Scientist: The target is an SH3 domain-containing protein from Ascaridoidea: MMTSSENNTSNAEHEIRNDDKTKQICRVLYDFNANADDEITIKAGDCVIIEGRINDDWLYGYTISDKSKTGRFPTTYVTQ

The starting antibody Fv, with each chain numbered sequentially, is: VH: EVQLVESGGGLVQPGGSLRLSCAASGFTFRNQFLHWVRQSPGKGLEWVARINPGKGSTRYADSVKGRFTISADTSKNTAYLQMNSLRAEDTAIYYCSRRASRKIKGLKYWGQGTLVTVSS VL: DIQMTQSPILLSASVGDRVTITCRASQDIIKVLAWYQQRTNGSPRLLIYSASSRASGVPSRFSGSRSGTDFTLTISSLQPEDEADYYCQQSVLGPYTFGAGTKVEIK

Predicted complex (target, then binder):
Amino acid sequence: MMTSSENNTSNAEHEIRNDDKTKQICRVLYDFNANADDEITIKAGDCVIIEGRINDDWLYGYTISDKSKTGRFPTTYVTQ
Amino acid sequence: EVQLVESGGGLVQPGGSLRLSCAASGFTFRNQFLHWVRQSPGKGLEWVARINPGKGSTRYADSVKGRFTISADTSKNTAYLQMNSLRAEDTAIYYCSRRASRKIKGLKYWGQGTLVTVSS
Amino acid sequence: DIQMTQSPILLSASVGDRVTITCRASQDIIKVLAWYQQRTNGSPRLLIYSASSRASGVPSRFSGSRSGTDFTLTISSLQPEDEADYYCQQSVLGPYTFGAGTKVEIK
Repeated sequence: MMTSSENNTSNAEHEIRNDDKTKQICRVLYDFNANADDEITIKAGDCVIIEGRINDDWLYGYTISDKSKTGRFPTTYVTQ
Repeated sequence: EVQLVESGGGLVQPGGSLRLSCAASGFTFRNQFLHWVRQSPGKGLEWVARINPGKGSTRYADSVKGRFTISADTSKNTAYLQMNSLRAEDTAIYYCSRRASRKIKGLKYWGQGTLVTVSS
Repeated sequence: DIQMTQSPILLSASVGDRVTITCRASQDIIKVLAWYQQRTNGSPRLLIYSASSRASGVPSRFSGSRSGTDFTLTISSLQPEDEADYYCQQSVLGPYTFGAGTKVEIK
């Protein structure tokens, strides 16, 4: 990873950004009801757009039907 | 207009107890998660706990689990932080806070804070 | 827990300077990163959410950016009222951890 072009007008790197990638669409297998403010509710049969993977247990994204609902949901509750 | 007002801070001996209050106004209280965040000279800002007043669900930082209990009274639009078995490292300004919205994950609304000093 | 490593701890700069503060997450937090300003005797103030979005009422000289797990807060032209402590915070997964803070002083 290049140093930033940061603190002294120096030139930088800016190679590749994760958010440049095409987002994956997955189908929801099981209902998940949000229980924390960083979770979202998803319903079996819906589709979600994956923005990223937090860890082995959690993905982050939003439902196609309501992009204002953004948050984490269980990895095993959607097809990949 | 959203307002959060903390109260209940004070001086307490190690091992003692104290209950903080966060009086909320200007929004539908049961629909918003409320957070406690504390600030000490040595550690800066530290997230402590949060509650969903409508569902009663809670979460705690490991440093306070088993000693602190967050609760809410929707009839009074007030959240509480019961602090037991207090230690010197719990000395801090305690803030009540709330996100800007369900969509915006940042903590936009903050009270003025209430000082808790744990000292013998 | 997700650790947020913030640098520098202390930054001294002149009015008009471009100031850069960095925050590194110990794991992927996507873009779920906020920046706060705290002036002396004040409560924290939300500056940036979602890595790069300015909160309402925040001057345009404040901007945020992301490269992987590295996040940057930039003040394009430091003003006297920007003397404060600055904190990053992740909110992708609880506990919602903060960086240790950066003190910005005016020379």

Colleague: All the structures and binding changes here come from computational prediction, and none is measured.

Scientist: Does the candidate with heavy p.Phe33Leu and light p.Leu93Pro gain or lose affinity compared with the start?

Colleague: It is predicted to lose a great deal. Heavy Phe33 in CDR-H1 rests against target Ala36 and Asp37, and light Leu93 in CDR-L3 against target Arg72. The candidate has no reliable placement, so either the lost ring or proline's backbone constraint could be responsible.

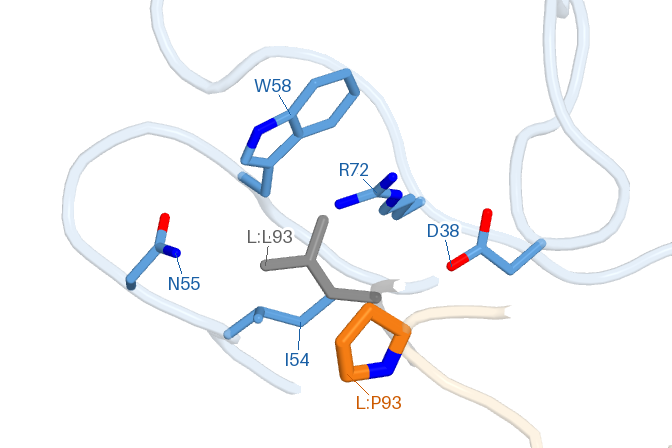
Light p.Leu93Pro near target Ile54, Trp58 and Arg72, with the old side chain gray, the new one orange and the target's residues blue. Throughout, dashed lines are the polar contacts of just the one model drawn; a bond that most other predictions lack is treated as absent in the text.

Scientist: What happens to predicted affinity with light p.Leu93Ile alone?

Colleague: It rises, making this the best design so far. Isoleucine keeps the contact with target Arg72 and adds Ile54 and Trp58. Branching closer to the backbone seems to fit this hydrophobic patch better.

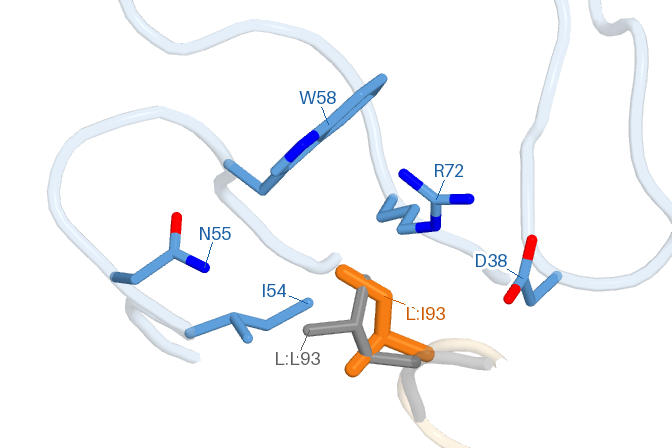
Light p.Leu93Ile beside target Ile54, Trp58 and Arg72.

Scientist: Do heavy p.Arg99Lys and light p.Ile30Glu bring stronger binding than the best design so far?

Colleague: No, predicted binding weakens sharply, and the docking becomes uncertain. Heavy Arg99 in CDR-H3 forms a salt bridge with target Asp37 and hydrogen-bonds to its backbone, a geometry lysine may not reproduce. Light Ile30 in CDR-L1 lies against target Glu51, Gly52 and Tyr60, where glutamate would meet a like charge. Either could hurt.

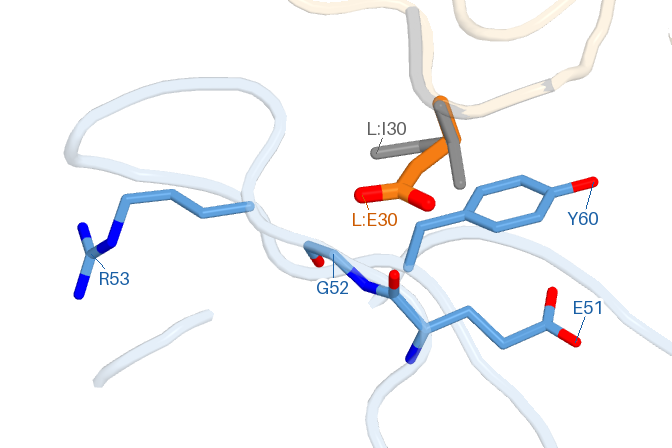
Light p.Ile30Glu laid onto the earlier pose, near target Glu51, Gly52 and Tyr60.

Scientist: I'm worried heavy p.Arg99His with light p.Tyr96Gly might wreck binding. Should I be?

Colleague: Yes, binding is predicted to worsen greatly. Light Tyr96 in CDR-L3 touches and hydrogen-bonds to target Asp37 and Asp38. Neither replacement keeps a stable contact, so this acidic loop loses both heavy Arg99 and light Tyr96 as partners. Contacts gained by other heavy residues don't compensate.

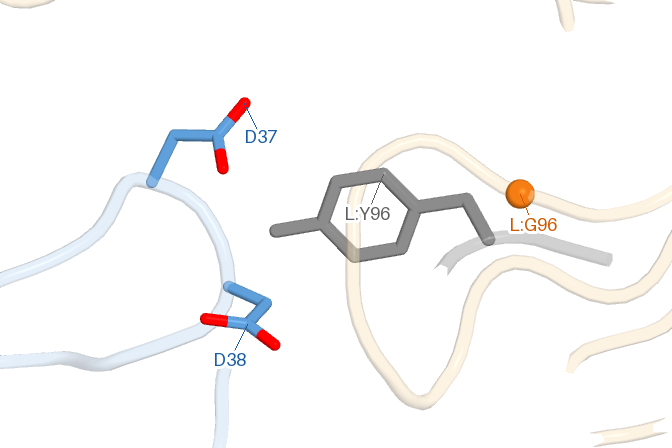
Light p.Tyr96Gly beside target Asp37 and Asp38.

Scientist: How does light p.Ile93Thr change affinity?

Colleague: It probably lowers it a lot, with no dependable pose predicted. Threonine branches like isoleucine, but is smaller and carries a hydroxyl, which likely suits target Ile54 and Trp58 poorly.

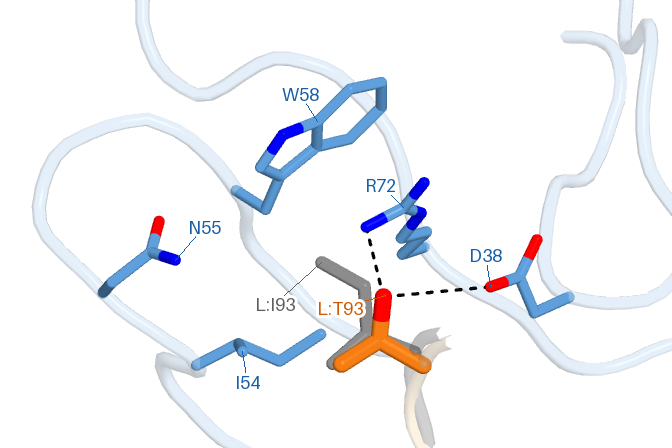
Light p.Ile93Thr near target Ile54, Trp58 and Arg72.

Scientist: Is affinity gained or lost with light p.Gly94Lys?

Colleague: A large loss is predicted. The backbone of light Gly94 hydrogen-bonds to target Asp38, whereas the lysine candidate finds no convincing fit. A positive charge might look useful near aspartate, but this stretch of CDR-L3 may need glycine's small size or flexibility.

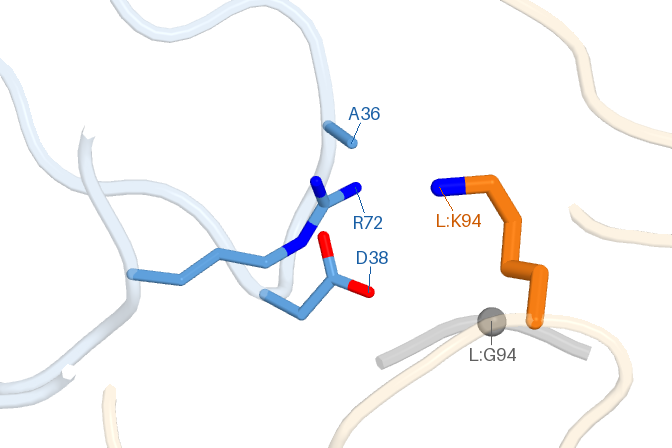
Light p.Gly94Lys laid onto the earlier pose, near target Ala36, Asp38 and Arg72.

Scientist: Describe the effect of light p.Ile30Val plus light p.Val32His.

Colleague: Predicted affinity falls steeply. Both original CDR-L1 residues lean on target Tyr60, and the candidate can't be placed reliably. Shortening one and making the other larger and polar may spoil the packing around that ring, though their effects can't be separated.

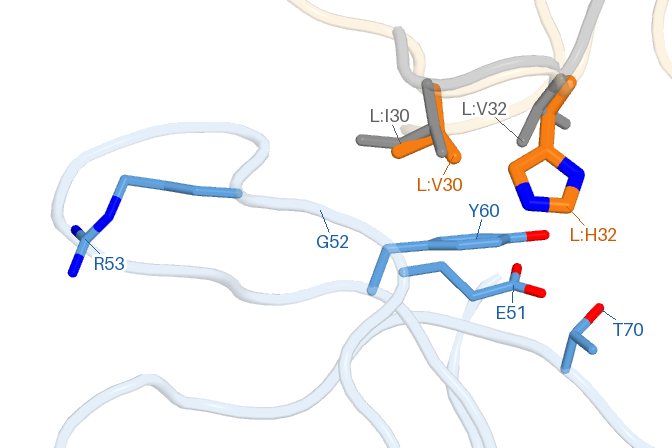
Light p.Ile30Val and p.Val32His laid onto the earlier pose, near target Glu51, Gly52 and Tyr60.

Scientist: Do light p.Asp28Glu and light p.Ile93Val strengthen binding?

Colleague: No, predicted binding about matches the best design so far, which stays. In CDR-L1, light Asp28 only grazes target Arg53, and glutamate grazes Arg53 and Ile54. Light Val93 merely brushes target Asp38 and Arg72, while heavy Arg102 and Lys103 gain contacts along target Ser68 to Thr70, possibly offsetting the lost packing. Valine is about threonine's size, which hints that polarity is threonine's problem.

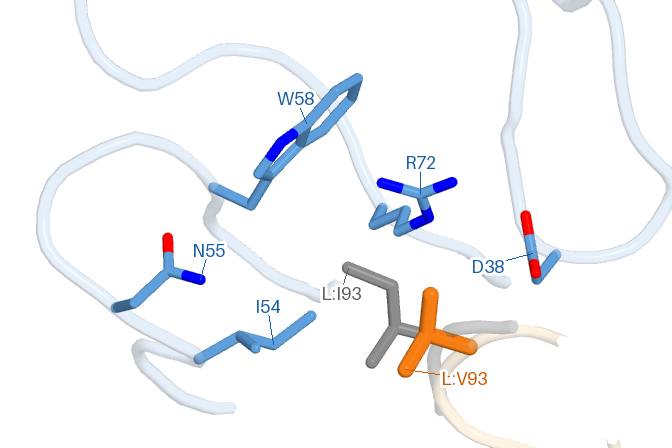
Light p.Ile93Val near target Asp38, Ile54, Trp58 and Arg72.

Scientist: Should I worry about light p.Ile30Tyr?

Colleague: Yes, binding is expected to be much worse, and no trustworthy pose emerges. Isoleucine fits against target Glu51, Gly52 and Tyr60, and a long, rigid aromatic side chain may be too bulky there.

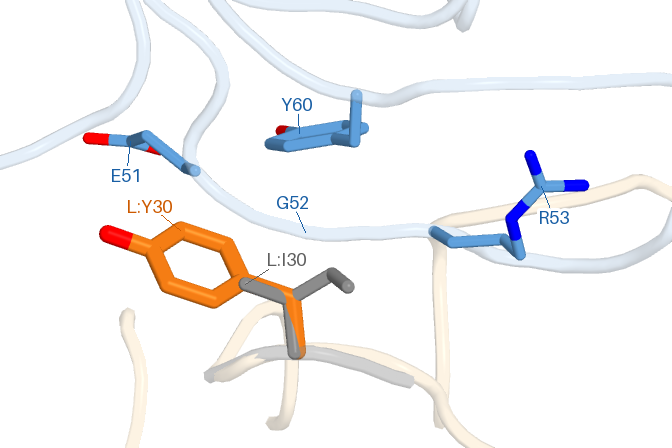
Light p.Ile30Tyr laid onto the earlier pose, near target Glu51, Gly52 and Tyr60.

Scientist: How do heavy p.Ser57Leu and light p.Ile30Leu affect affinity?

Colleague: They probably lower it. In CDR-H2, heavy Leu57 presses on target Asn35, which serine only skims, and heavy Lys105 gains a hydrogen bond to the backbone of target Asp37. Light Leu30 keeps target Gly52 and Tyr60 but loses Glu51. Isoleucine's shape may matter, or leucine may be a poor partner for polar Asn35.

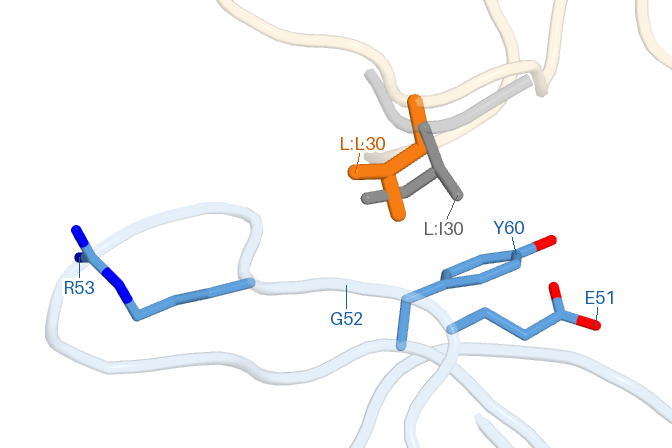
Light p.Ile30Leu beside target Glu51, Gly52 and Tyr60.

Scientist: Do heavy p.Ser101Asn and heavy p.Lys103Glu gain or lose affinity?

Colleague: They are predicted to gain it, and this becomes the best design so far. In CDR-H3, heavy 101 has no lasting contact before or after. Heavy Lys103 just reaches target Ser68, while glutamate settles against Ser68 and Lys69. A negative charge plausibly suits that lysine, but the pose also moves and neither change is tested alone.

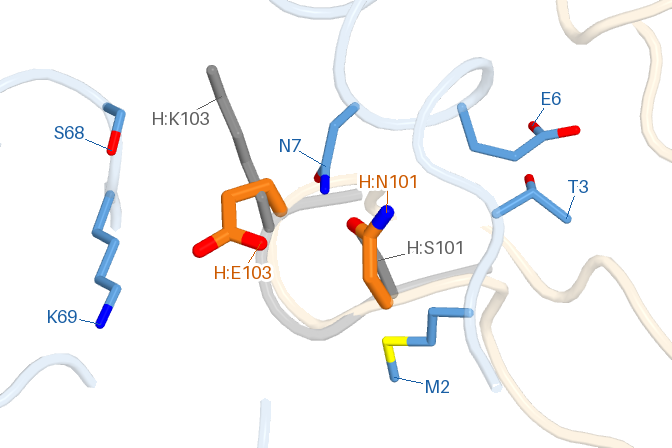
Heavy p.Lys103Glu and p.Ser101Asn, with the old binder laid onto the new pose, near target Ser68 and Lys69.

Scientist: What does predicted affinity do with heavy p.Phe33Leu and light p.Tyr49Leu?

Colleague: It falls sharply. Heavy Leu33 keeps target Asp37 but loses Ala36. The binder shifts, parting heavy Arg50 from target Ala36 and breaking heavy Ser57's hydrogen bond to the backbone of target Asn35. Light 49, in the framework, has no regular target contact either way, though it could act indirectly.

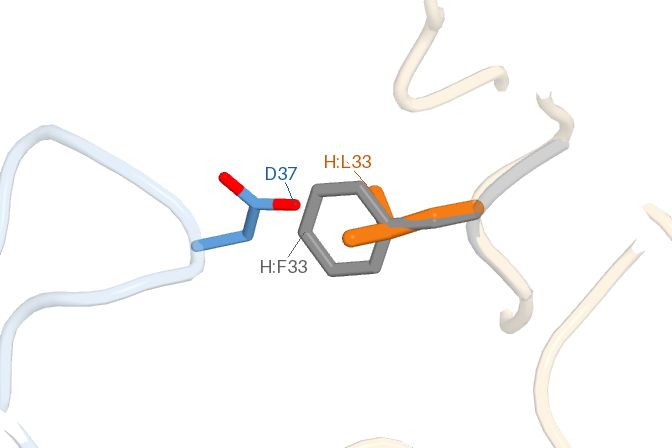
Heavy p.Phe33Leu, with the old binder laid onto the new pose, beside target Asp37.

Scientist: Does heavy p.Arg99Tyr give stronger binding?

Colleague: No, modelled binding is far weaker. Tyrosine still touches target Asp37 but loses the hydrogen bond to its backbone. The pose changes, and heavy Glu103 leaves target Lys69. Together with the lysine and histidine candidates, this suggests the site wants arginine's combination of reach, charge and hydrogen-bond donors.

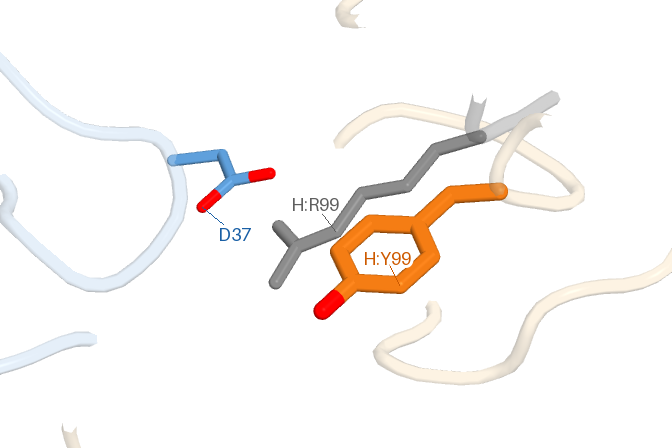
Heavy p.Arg99Tyr beside target Asp37.

Scientist: Is heavy p.Phe33Leu with light p.Ser56Pro a cause for concern?

Colleague: Yes, binding is predicted to worsen. Heavy Leu33 again holds target Asp37 without Ala36, and heavy Glu103 loses target Lys69 as the binder moves. Light 56 in CDR-L2 has no consistent contact as either residue. Every candidate with heavy Leu33 falls behind, which points to the ring, although each carries another change.

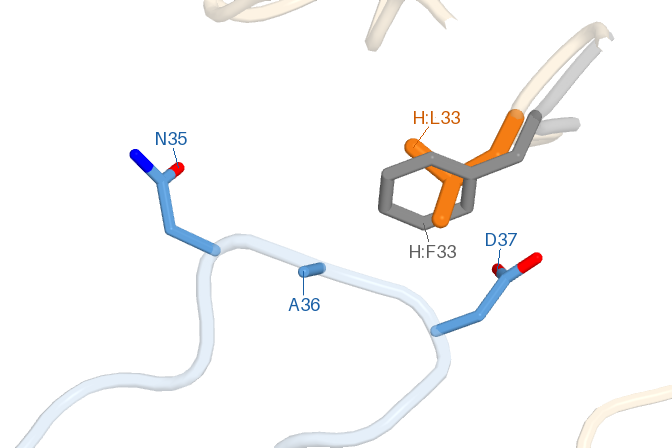
Heavy p.Phe33Leu near target Asn35, Ala36 and Asp37.

Scientist: How do heavy p.Arg102Pro and light p.Ser91Asn change affinity?

Colleague: They probably raise it, and both are kept. Heavy Arg102 has no stable contact by now, and proline only grazes target Asp37. Light 91 in CDR-L3 brushes target Asp38 before and after. In the shifted pose, heavy Phe33 gains packing and heavy Ser57 a hydrogen bond with target Asn35, while heavy Arg50 loses its salt bridge to target Asp37 and light Tyr96 lets go of it too. Proline may stiffen CDR-H3, but the contacts don't clearly explain the gain.

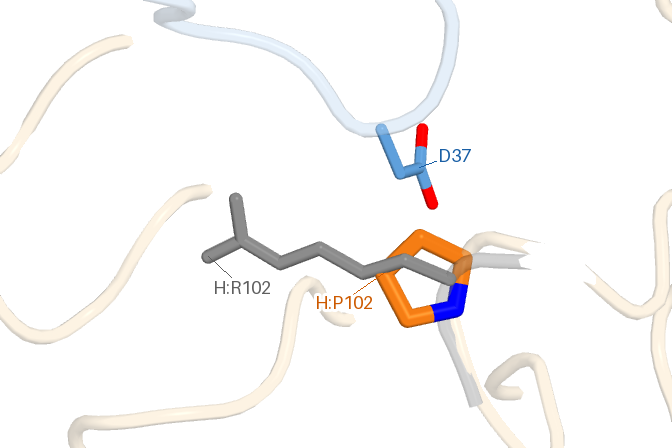
Heavy p.Arg102Pro, with the old binder laid onto the new pose, near target Asp37.

Scientist: Which design is best overall?

Colleague: That last candidate, which has a confidently modelled interface and is predicted to bind far better than the start. It carries heavy p.Ser101Asn, p.Arg102Pro and p.Lys103Glu with light p.Ser91Asn and p.Leu93Ile: VH: EVQLVESGGGLVQPGGSLRLSCAASGFTFRNQFLHWVRQSPGKGLEWVARINPGKGSTRYADSVKGRFTISADTSKNTAYLQMNSLRAEDTAIYYCSRRANPEIKGLKYWGQGTLVTVSS VL: DIQMTQSPILLSASVGDRVTITCRASQDIIKVLAWYQQRTNGSPRLLIYSASSRASGVPSRFSGSRSGTDFTLTISSLQPEDEADYYCQQNVIGPYTFGAGTKVEIK

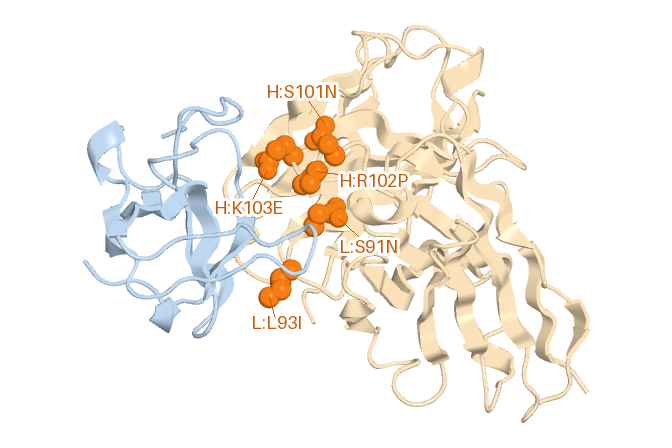
The whole final complex, with the target pale blue, the binder pale orange and side chains that differ from the start as orange spheres.

Scientist: So what does this target want from a binder?

Colleague: At the target's loop from Asn35 to Asp38, the predictions favor arginine at heavy 99, an aromatic ring at heavy 33, glycine at light 94 and probably tyrosine at light 96. Against target Ile54, Trp58 and Tyr60, they favor branched hydrophobic side chains: isoleucine at light 30 and 93, supported by valine at light 32 and 92. Near target Lys69 and Thr70, they lean toward glutamate at heavy 103, with proline at heavy 102, though both arrive alongside other changes. They discourage replacing heavy Arg99, shrinking heavy Phe33, putting bulk at light 30 or 94, and bringing polar groups into the hydrophobic patch.